A binder for this site on the YbaK/aminoacyl-tRNA synthetase-associated domain-containing protein from Cupriavidus must cover nonpolar side chains without stranding the polar groups among them. The target's strands and neighbouring helical surface mix valine, leucine and aromatic residues with hydroxyl groups, histidine and arginine. Burying the first kind is generally favourable, whereas the second kind needs new hydrogen-bonding partners when water is displaced.

The target sequence is: MISAQARHSLAHVLHRAVRSRLVLDAGDPCTITDAPPATGDAAGSVVVLTIASMGFRYMLFLRFGDDPATAGYYAATGDLRDALLERGNLCCGAINQDLGRHFPDLGMSTPYVLDAACLRHVDSLHPDHRADFDVVIGPAVHVAVTMCLFTRVPVDFHVAPDAEEATTDGELELF

The starting design is a 65-residue minibinder: SEVIKVFLKNGELVEVDVDLDEAEEISSSESDDDLIAFAKYTDPETGKEYLLEVLESGVLAGFEL

Predicted structure:
């Protein structure tokens, strides 16, 4: 079981990690919006990482668009596959660091690459919580994000949204 | 032995019957992370290799190598 507060906090942790690690130029706008569950119909590759403790497993699926603008954004200085693995590792590492302030003894996997068709099977893992987001960076860089939580014990924690998200929502429990 | 779900590289999710006593533990070169251990499992029937993410509470995930 996962509380409503924890579901909101996971989204804030994820959004903070995306903004800090997947946006390569500080001046690029980053828009993150809720998305319906990914169906696996989009072409491309997914980078997958897991964070785990005795109480829960967290899985992160990052589908980077296969279009030239997205590929060029991440591969400007090197090999695309290596760059995407590094971005996934850094993004999940930021999530792991933030979760580590609330939960002891976390471990994080290395990144794995799968065909994007894997996204159609995510629900068959029976996550206790799933959320999907569309990320647009600058004019044309696209990343789709799926996160899943699998709980063995009740999960509850609080993380406030970043100032950028706070200006779009307007009403936050932190007040 | 237990049945775990494993992602194939092509994105398919399959069930593999795994005997953890036969898996070869692989440790990170930079870390004594007791929370996640990595193990290589070779299916004796097919010779296919899988990477398992193993915690004391069980297998977290499997991935085709």
């Amino acid at each position: 079981m996962i509380s409503a507060q924890a579901r909101h906090s996971l989204a804030h942790v994820l959004h903070r990690a995306v903004r800090s690690r997947l946006v390569l130029d500080a001046g690029d706008p980053c828009t993150i919006t809720d998305a319906p569950p990914a169906t696996g119909d989009a072409a491309g590759s997914v980078v997958v990482l897991t964070i785990a403790s005795m109480g829960f497993r967290y899985m992160l699926f990052l589908r980077f668009g296969d279009d030239p603008a997205t590929a060029g954004y991440y591969a400007a200085t090197g090999d695309l596959r290596d760059a995407l693995l590094e971005r996934g590792n850094l993004c999940c590492g930021a999530i792991n660091q933030d979760l580590g302030r609330h939960f002891p003894d976390l471990g994080m996997s290395t990144p794995y690459v799968l065909d994007a068709a894997c996204l159609r099977h995510v629900d068959s893992l029976h996550p206790d919580h799933r959320a999907d987001f569309d990320v647009v960076i600058g004019p044309a860089v696209h990343v789709a994000v799926t996160m899943c939580l699998f709980t063995r014990v009740p999960v509850d924690f609080h993380v406030a949204p970043d100032a950028e998200e706070a200006t779009t929502d307007g009403e936050l429990e932190l007040f | 032995s237990e049945v775990i779900k494993v992602f194939l590289k092509n994105g398919e999710l399959v069930e593999v019957d795994v005997d953890l006593d036969e898996a070869e533990e692989i440790s990170s070169s930079e870390s004594d992370d007791d929370l996640i251990a990595f193990a290589k499992y070779t299916d004796p029937e097919t010779g296919k290799e899988y990477l398992l993410e193993v915690l004391e509470s069980g297998v977290l995930a499997g991935f085709e190598l």

All structures and binding outcomes described here are computed predictions, with no affinity measurements behind them.

In the starting model, the binder's first two strands meet the target's helical surface, and its fourth and fifth reach the target's strands. Each variant is compared with the parent sequence, meaning the best design so far, and replaces it only by ranking higher.

The variant K5S+I36V ranks lower than the starting design. Binder Lys5, on the first strand, donates a hydrogen bond to the backbone of target Ser124 and lies against Leu125, whereas serine only grazes Leu125. The binder's loop residue Ile36 covers target Ala52, Gly107 and Met108, but valine keeps only Gly107. The binder also shifts, losing contacts that include the hydrogen bond from its Glu53 to target Ser109. Both swaps shorten a contacting side chain, so either could be responsible.

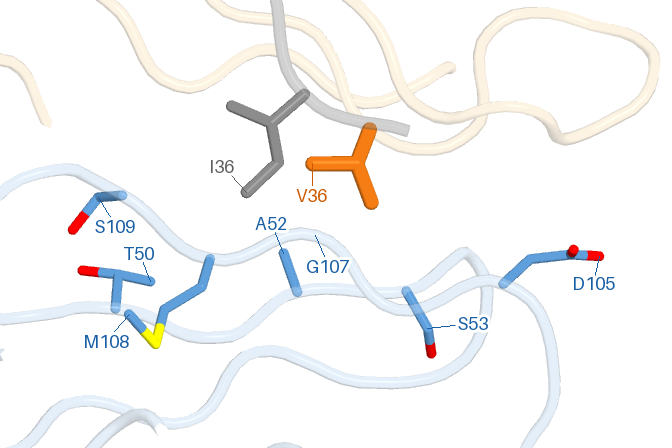
The I36V swap near target Ala52, Gly107 and Met108, with the old side chain in gray, the new one in orange and target residues in blue. Here and below, any dashes link polar atoms that lie close in one sampled model; only those that persist from model to model count as bonds in the text.

With G11R+I36L, predicted affinity falls sharply. Binder Gly11, on the second strand, sits at the edge of contact with target Asp115, Ala117, Cys118 and His121. The variant cannot be placed reliably on the target, so its contacts are unknown. Arginine may be too large for the space beside the helix, although leucine also changes the branching at binder position 36.

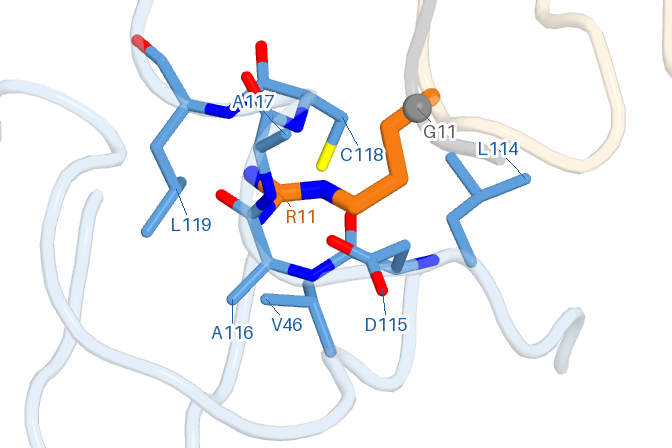
G11R overlaid on the parent pose, beside target Asp115, Ala117 and Cys118.

G11A+F63L is predicted to weaken binding greatly. Binder Phe63, on the fifth strand, lays its ring against target Val48, Tyr112 and Leu114. Leucine is nonpolar but lacks that broad face, while alanine at binder position 11 adds bulk and restricts the backbone. No dependable bound arrangement emerges to distinguish these possible costs.

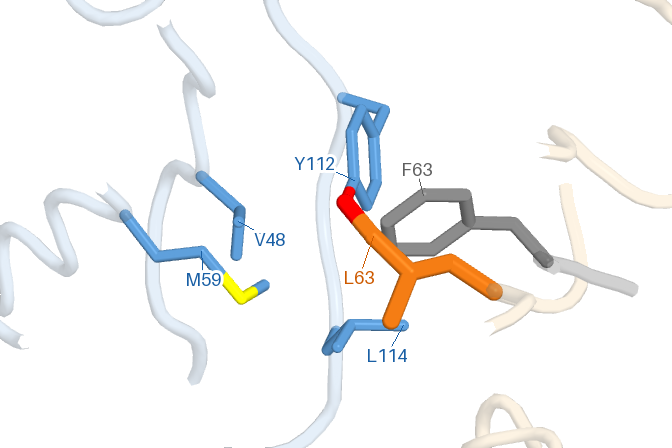
F63L among target Val48, Met59, Tyr112 and Leu114.

The variant N10P+S57W ranks far worse. Both binder residues lie in loops, Asn10 brushing target Asp115 and Ala117, and Ser57 brushing target Met54 and Arg152. Such light contacts do not explain the result, and the new pose is uncertain. Proline might distort its loop, or tryptophan might crowd its surroundings.

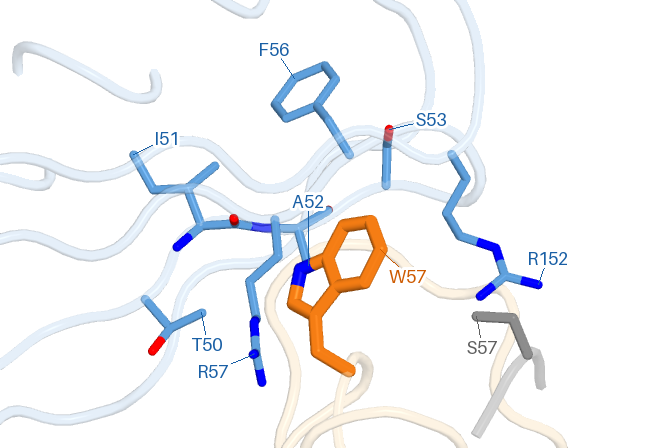
S57W overlaid on the parent pose, near target Ser53, Arg57 and Arg152.

For F7Y+F63M, predicted binding is greatly reduced. Binder Phe7, on the first strand, nestles among target Phe61, Leu114, Cys118 and Leu125. Tyrosine would bring a hydroxyl into this largely nonpolar patch, while methionine removes the binder's ring at position 63. Either could spoil the packing, though the modelled complex is too uncertain to show how.

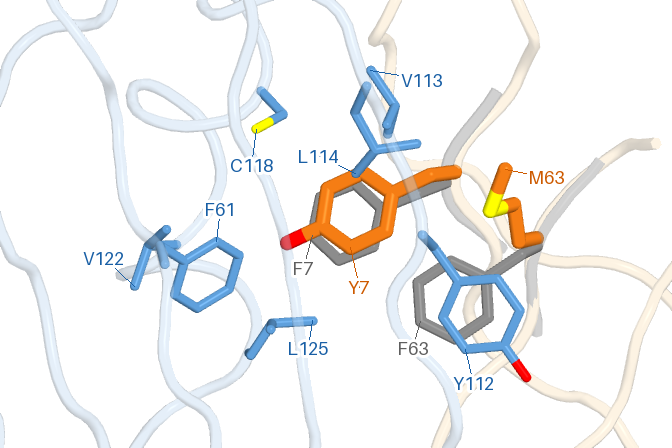
F7Y+F63M overlaid on the parent pose, with target Phe61, Tyr112, Leu114 and Leu125.

K5L+E12R ranks far lower. Binder Glu12, on the second strand, forms a salt bridge with target Arg120 and a hydrogen bond with His121. Arginine would put like charges together, and leucine at binder position 5 has no side-chain donor for target Ser124. Both are plausible penalties, but the variant finds no well-defined position on the target.

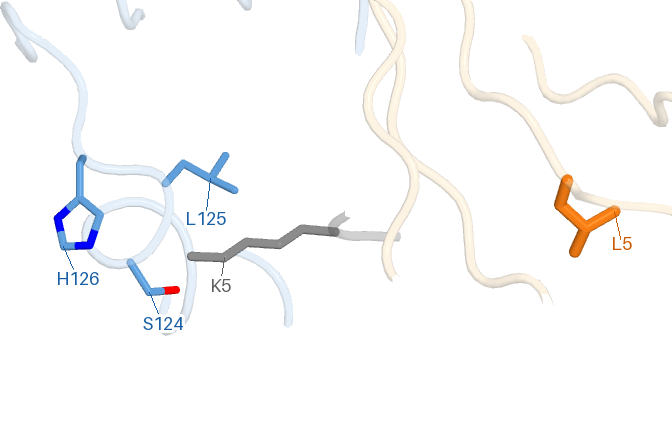
K5L overlaid on the parent pose, beside target Ser124, Leu125 and His126.

I36V+F63M ranks lower than the parent sequence. Binder Val36 retains target Ala52 and Gly107 but loses Met108, and binder Met63 retains target Tyr112 but loses Val48 and Leu114. Among other adjustments, binder Glu53 gains a salt bridge to target Arg57 and gives up its hydrogen bond to Ser109. The gains apparently fail to make up for thinner nonpolar coverage.

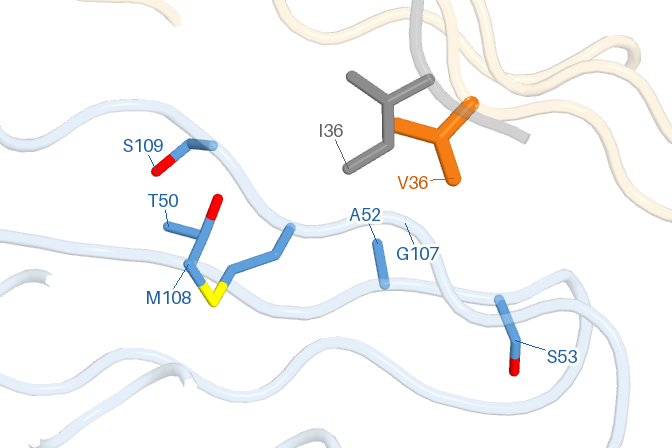
I36V beside target Ala52, Gly107, Met108 and Ser109.

Predicted affinity falls with F7Y+F63I. The swaps again alter both binder rings that flank target Leu114, and no trustworthy pose results. The penalty is smaller than with F7Y+F63M, suggesting that isoleucine is less costly than methionine in this background, but neither pair matches the phenylalanines.

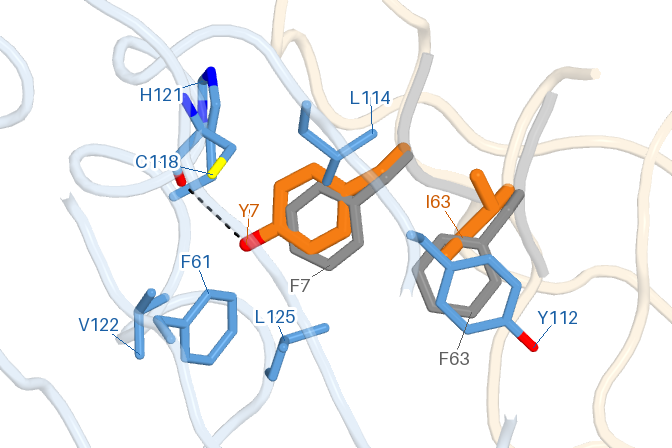
F7Y+F63I with target Phe61, Tyr112, Leu114 and Leu125.

The variant N10H+E12R is predicted to weaken binding severely. Histidine enlarges the binder's loop residue near target Asp115, and arginine again removes the negative charge facing target Arg120. The new contacts cannot be read with confidence. Two large losses sharing E12R cast suspicion on the charge reversal, although neither isolates it.

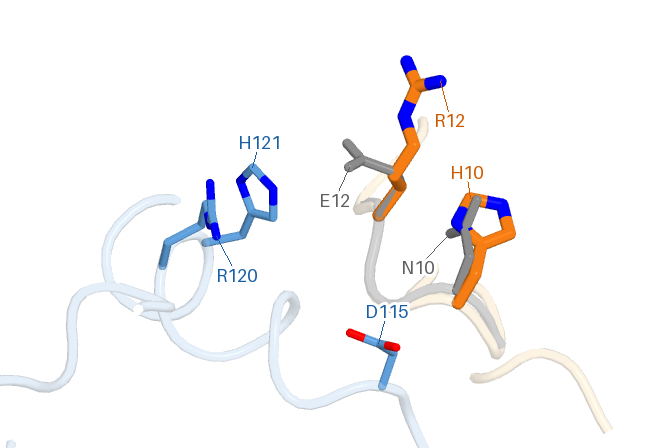
N10H+E12R near target Asp115, Arg120 and His121.

With L8Q+L13K, the design ranks much worse. Binder Leu13, on the second strand, rests against target His121 and Leu125, while binder Leu8, on the first, only skims target Leu114. The variant's placement is unreliable. Lysine may suit that partly nonpolar surface poorly, or glutamine may disturb the binder's own packing.

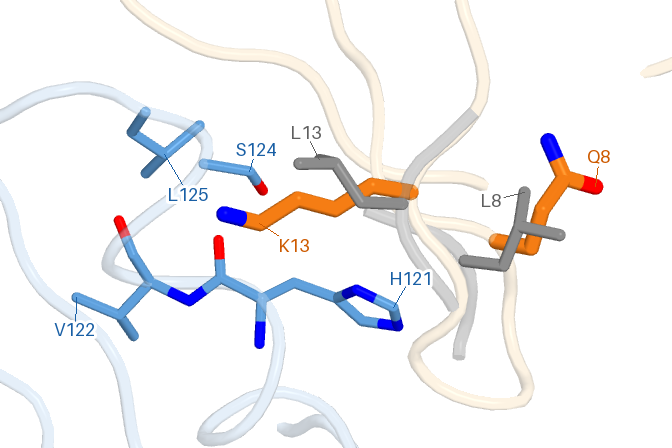
L8Q+L13K overlaid on the parent pose, near target His121, Val122 and Leu125.

Predicted affinity rises with I36M+F38W, which becomes the parent sequence. Binder Phe38, on the third strand, contacts only target Ser109. Tryptophan spreads across target Ala52, Gly107, Met108 and Ser109 and adds a hydrogen bond to Thr50, taking over the patch that binder Ile36 covered, while Met36 makes no lasting contact. A large ring with an NH donor seems well suited to this partly polar surface, although the two swaps are not tested separately.

The binder shifts as well. Its Ala37 gains a backbone hydrogen bond with target Arg57, its Phe7 trades target Phe61 for His121, and its Glu12 loses the hydrogen bond to that histidine.

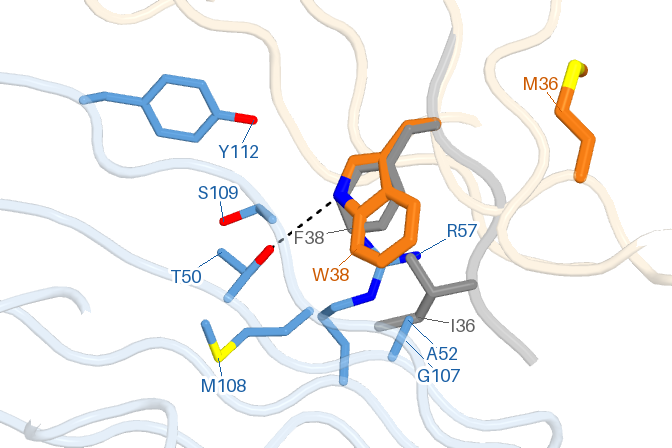
I36M+F38W with the old binder overlaid on the new pose, near target Thr50, Ala52, Gly107, Met108 and Ser109.

Against this new parent sequence, L13H+S57D ranks far lower. Binder Leu13 now leans on target His121, and binder Ser57 has no persistent partner. The variant yields no convincing complex. Losing a nonpolar side chain at position 13 could be costly, as with L8Q+L13K, but the added loop charge cannot be excluded.

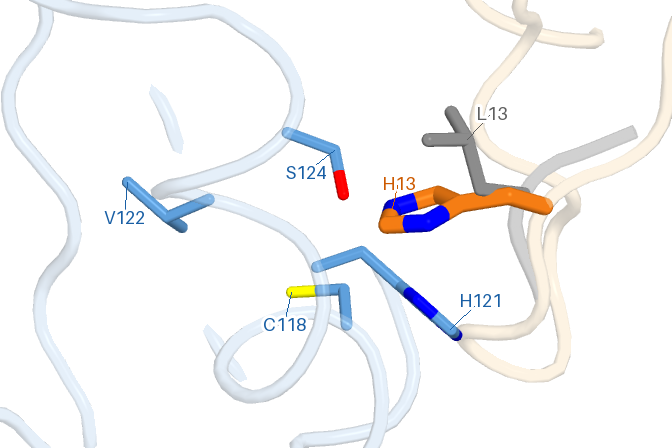
L13H overlaid on the parent pose, beside target Cys118, His121 and Val122.

Predicted binding is much reduced by E12F+A61E. Binder Glu12 only brushes target His121 in this parent, while binder Ala61, on the fifth strand, sits against target Leu125. Glutamate would press a larger, charged group toward that leucine, and phenylalanine removes the acid near the target helix. With the pose unresolved, either explanation remains possible.

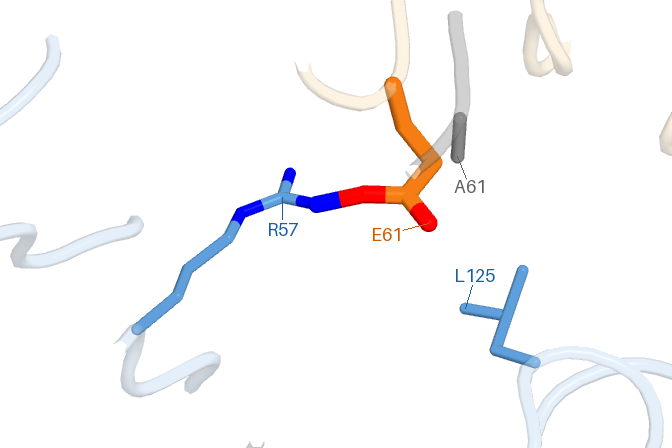
A61E with target Arg57 and Leu125.

G11A+L13V ranks far worse than the parent sequence, in which binder Gly11 now shares a backbone hydrogen bond with target Cys118. Even a methyl group might obstruct so close an approach, consistent with the large loss in every variant that replaces this glycine. However, valine may also fall short of target His121, and the bound geometry is uncertain.

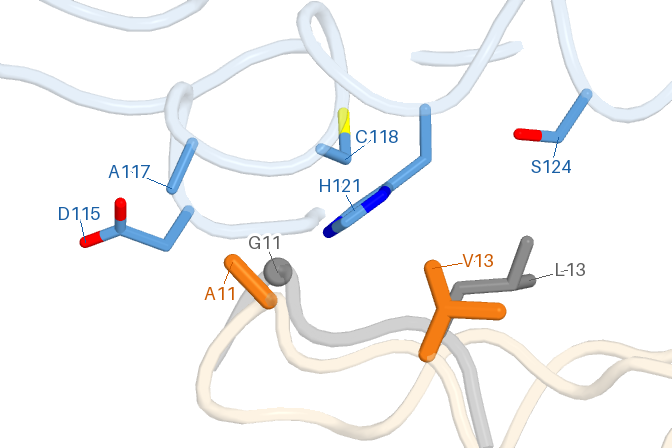
G11A+L13V overlaid on the parent pose, beside target Ala117, Cys118 and His121.

For N10L+E53D, predicted affinity falls. Binder Leu10 grazes the same target residues as asparagine. Binder Glu53, on the fourth strand, hydrogen-bonds to target Thr50, lies against Thr50 and Met59, and forms a salt bridge with Arg57. Aspartate, one methylene shorter, keeps the salt bridge but reaches neither Thr50 nor Met59, and binder Ala37 loses its backbone hydrogen bond. Reach therefore seems to matter as well as charge.

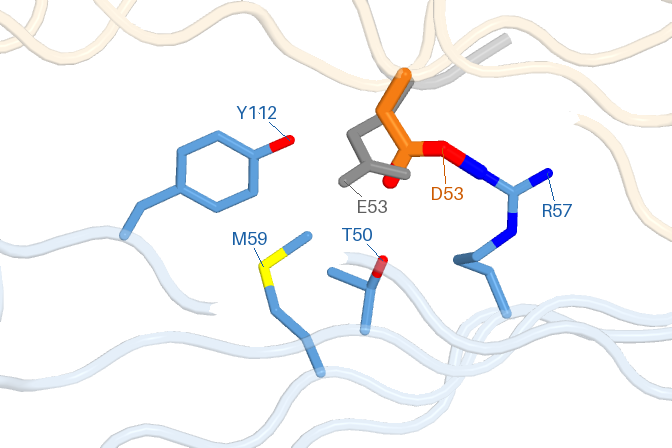
E53D among target Thr50, Arg57, Met59 and Tyr112.

The variant K9D+A37L is predicted to weaken binding greatly. Binder loop position 9 keeps its backbone hydrogen bond with target Asp115, but binder Leu37 loses the one alanine makes with target Arg57. The binder moves, and despite gains elsewhere, its Trp38 parts from target Thr50 and Ala52. Leucine may displace the neighbouring tryptophan, although a new negative charge near target Asp115 could also contribute.

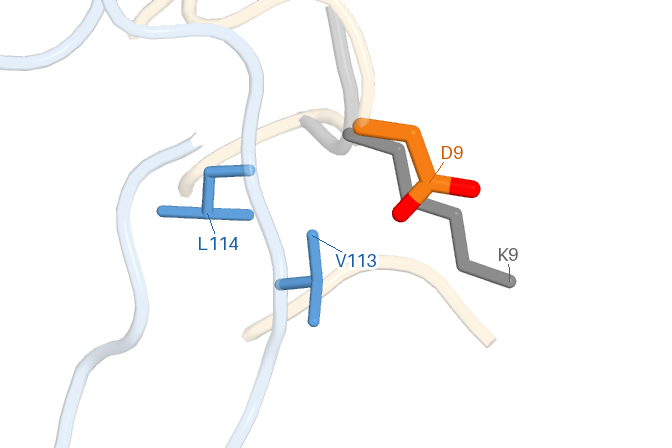
K9D beside target Val113 and Leu114.

L51M+L55V ranks higher and is carried forward. On the binder's fourth strand, Met51 lies against target Tyr112 just as leucine does. In the following loop, binder Leu55 rests on target Arg57, whereas valine scarcely reaches it. Binder Leu60 gains contact with that arginine, and binder Glu53 loses target Met59. Valine may leave room for repacking, but these small changes do not clearly explain the gain.

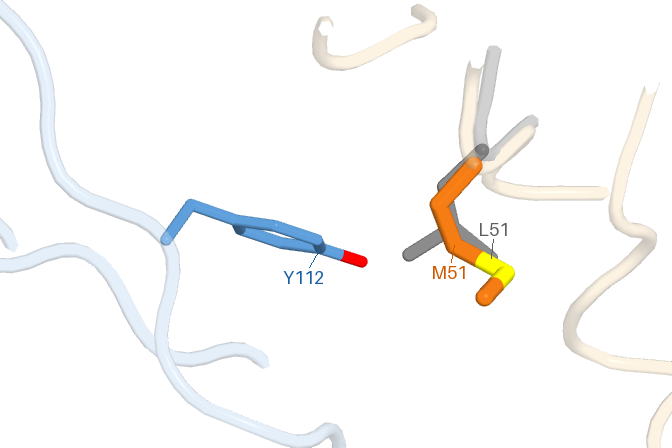
L51M beside target Tyr112.

The best design overall thus carries I36M+F38W+L51M+L55V. It ranks far higher than the starting design, and its interface is predicted with confidence.

Its sequence is: SEVIKVFLKNGELVEVDVDLDEAEEISSSESDDDLMAWAKYTDPETGKEYMLEVVESGVLAGFEL

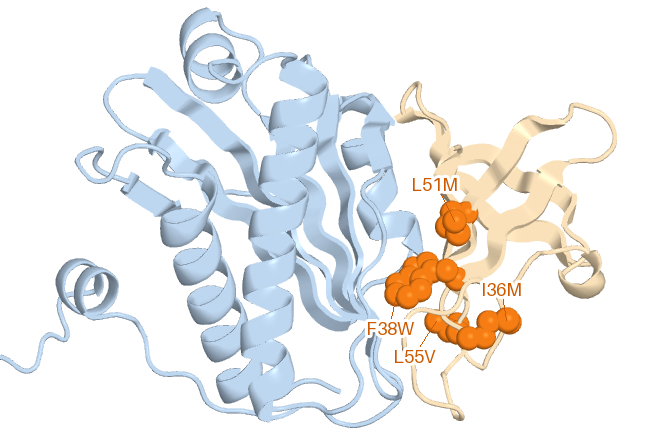
The whole final complex, with the target in pale blue, the binder in pale orange and the side chains changed by I36M+F38W+L51M+L55V as orange spheres.

For this target, the predictions favour a binder with three aromatic anchors: Phe7 against target Leu114, Cys118 and Leu125; Phe63 against target Val48, Met59, Tyr112 and Leu114; and Trp38 across target Ala52 and Gly107 to Ser109, with a hydrogen bond to Thr50. Nonpolar side chains at binder positions 13, 51 and 60 extend that coverage. The favoured polar partners are binder Lys5 for the backbone of target Ser124, binder Glu12 for target Arg120, and binder Glu53, long enough to reach both target Thr50 and Arg57.

The predictions also favour small residues where the chains approach closely, at binder Gly11, Ala37 and Ala61. They disfavour variants that enlarge these, replace either anchoring phenylalanine or Leu13, reverse the charge of Glu12, or shorten Glu53. Because the swaps come in pairs, each preference at a single position remains an inference.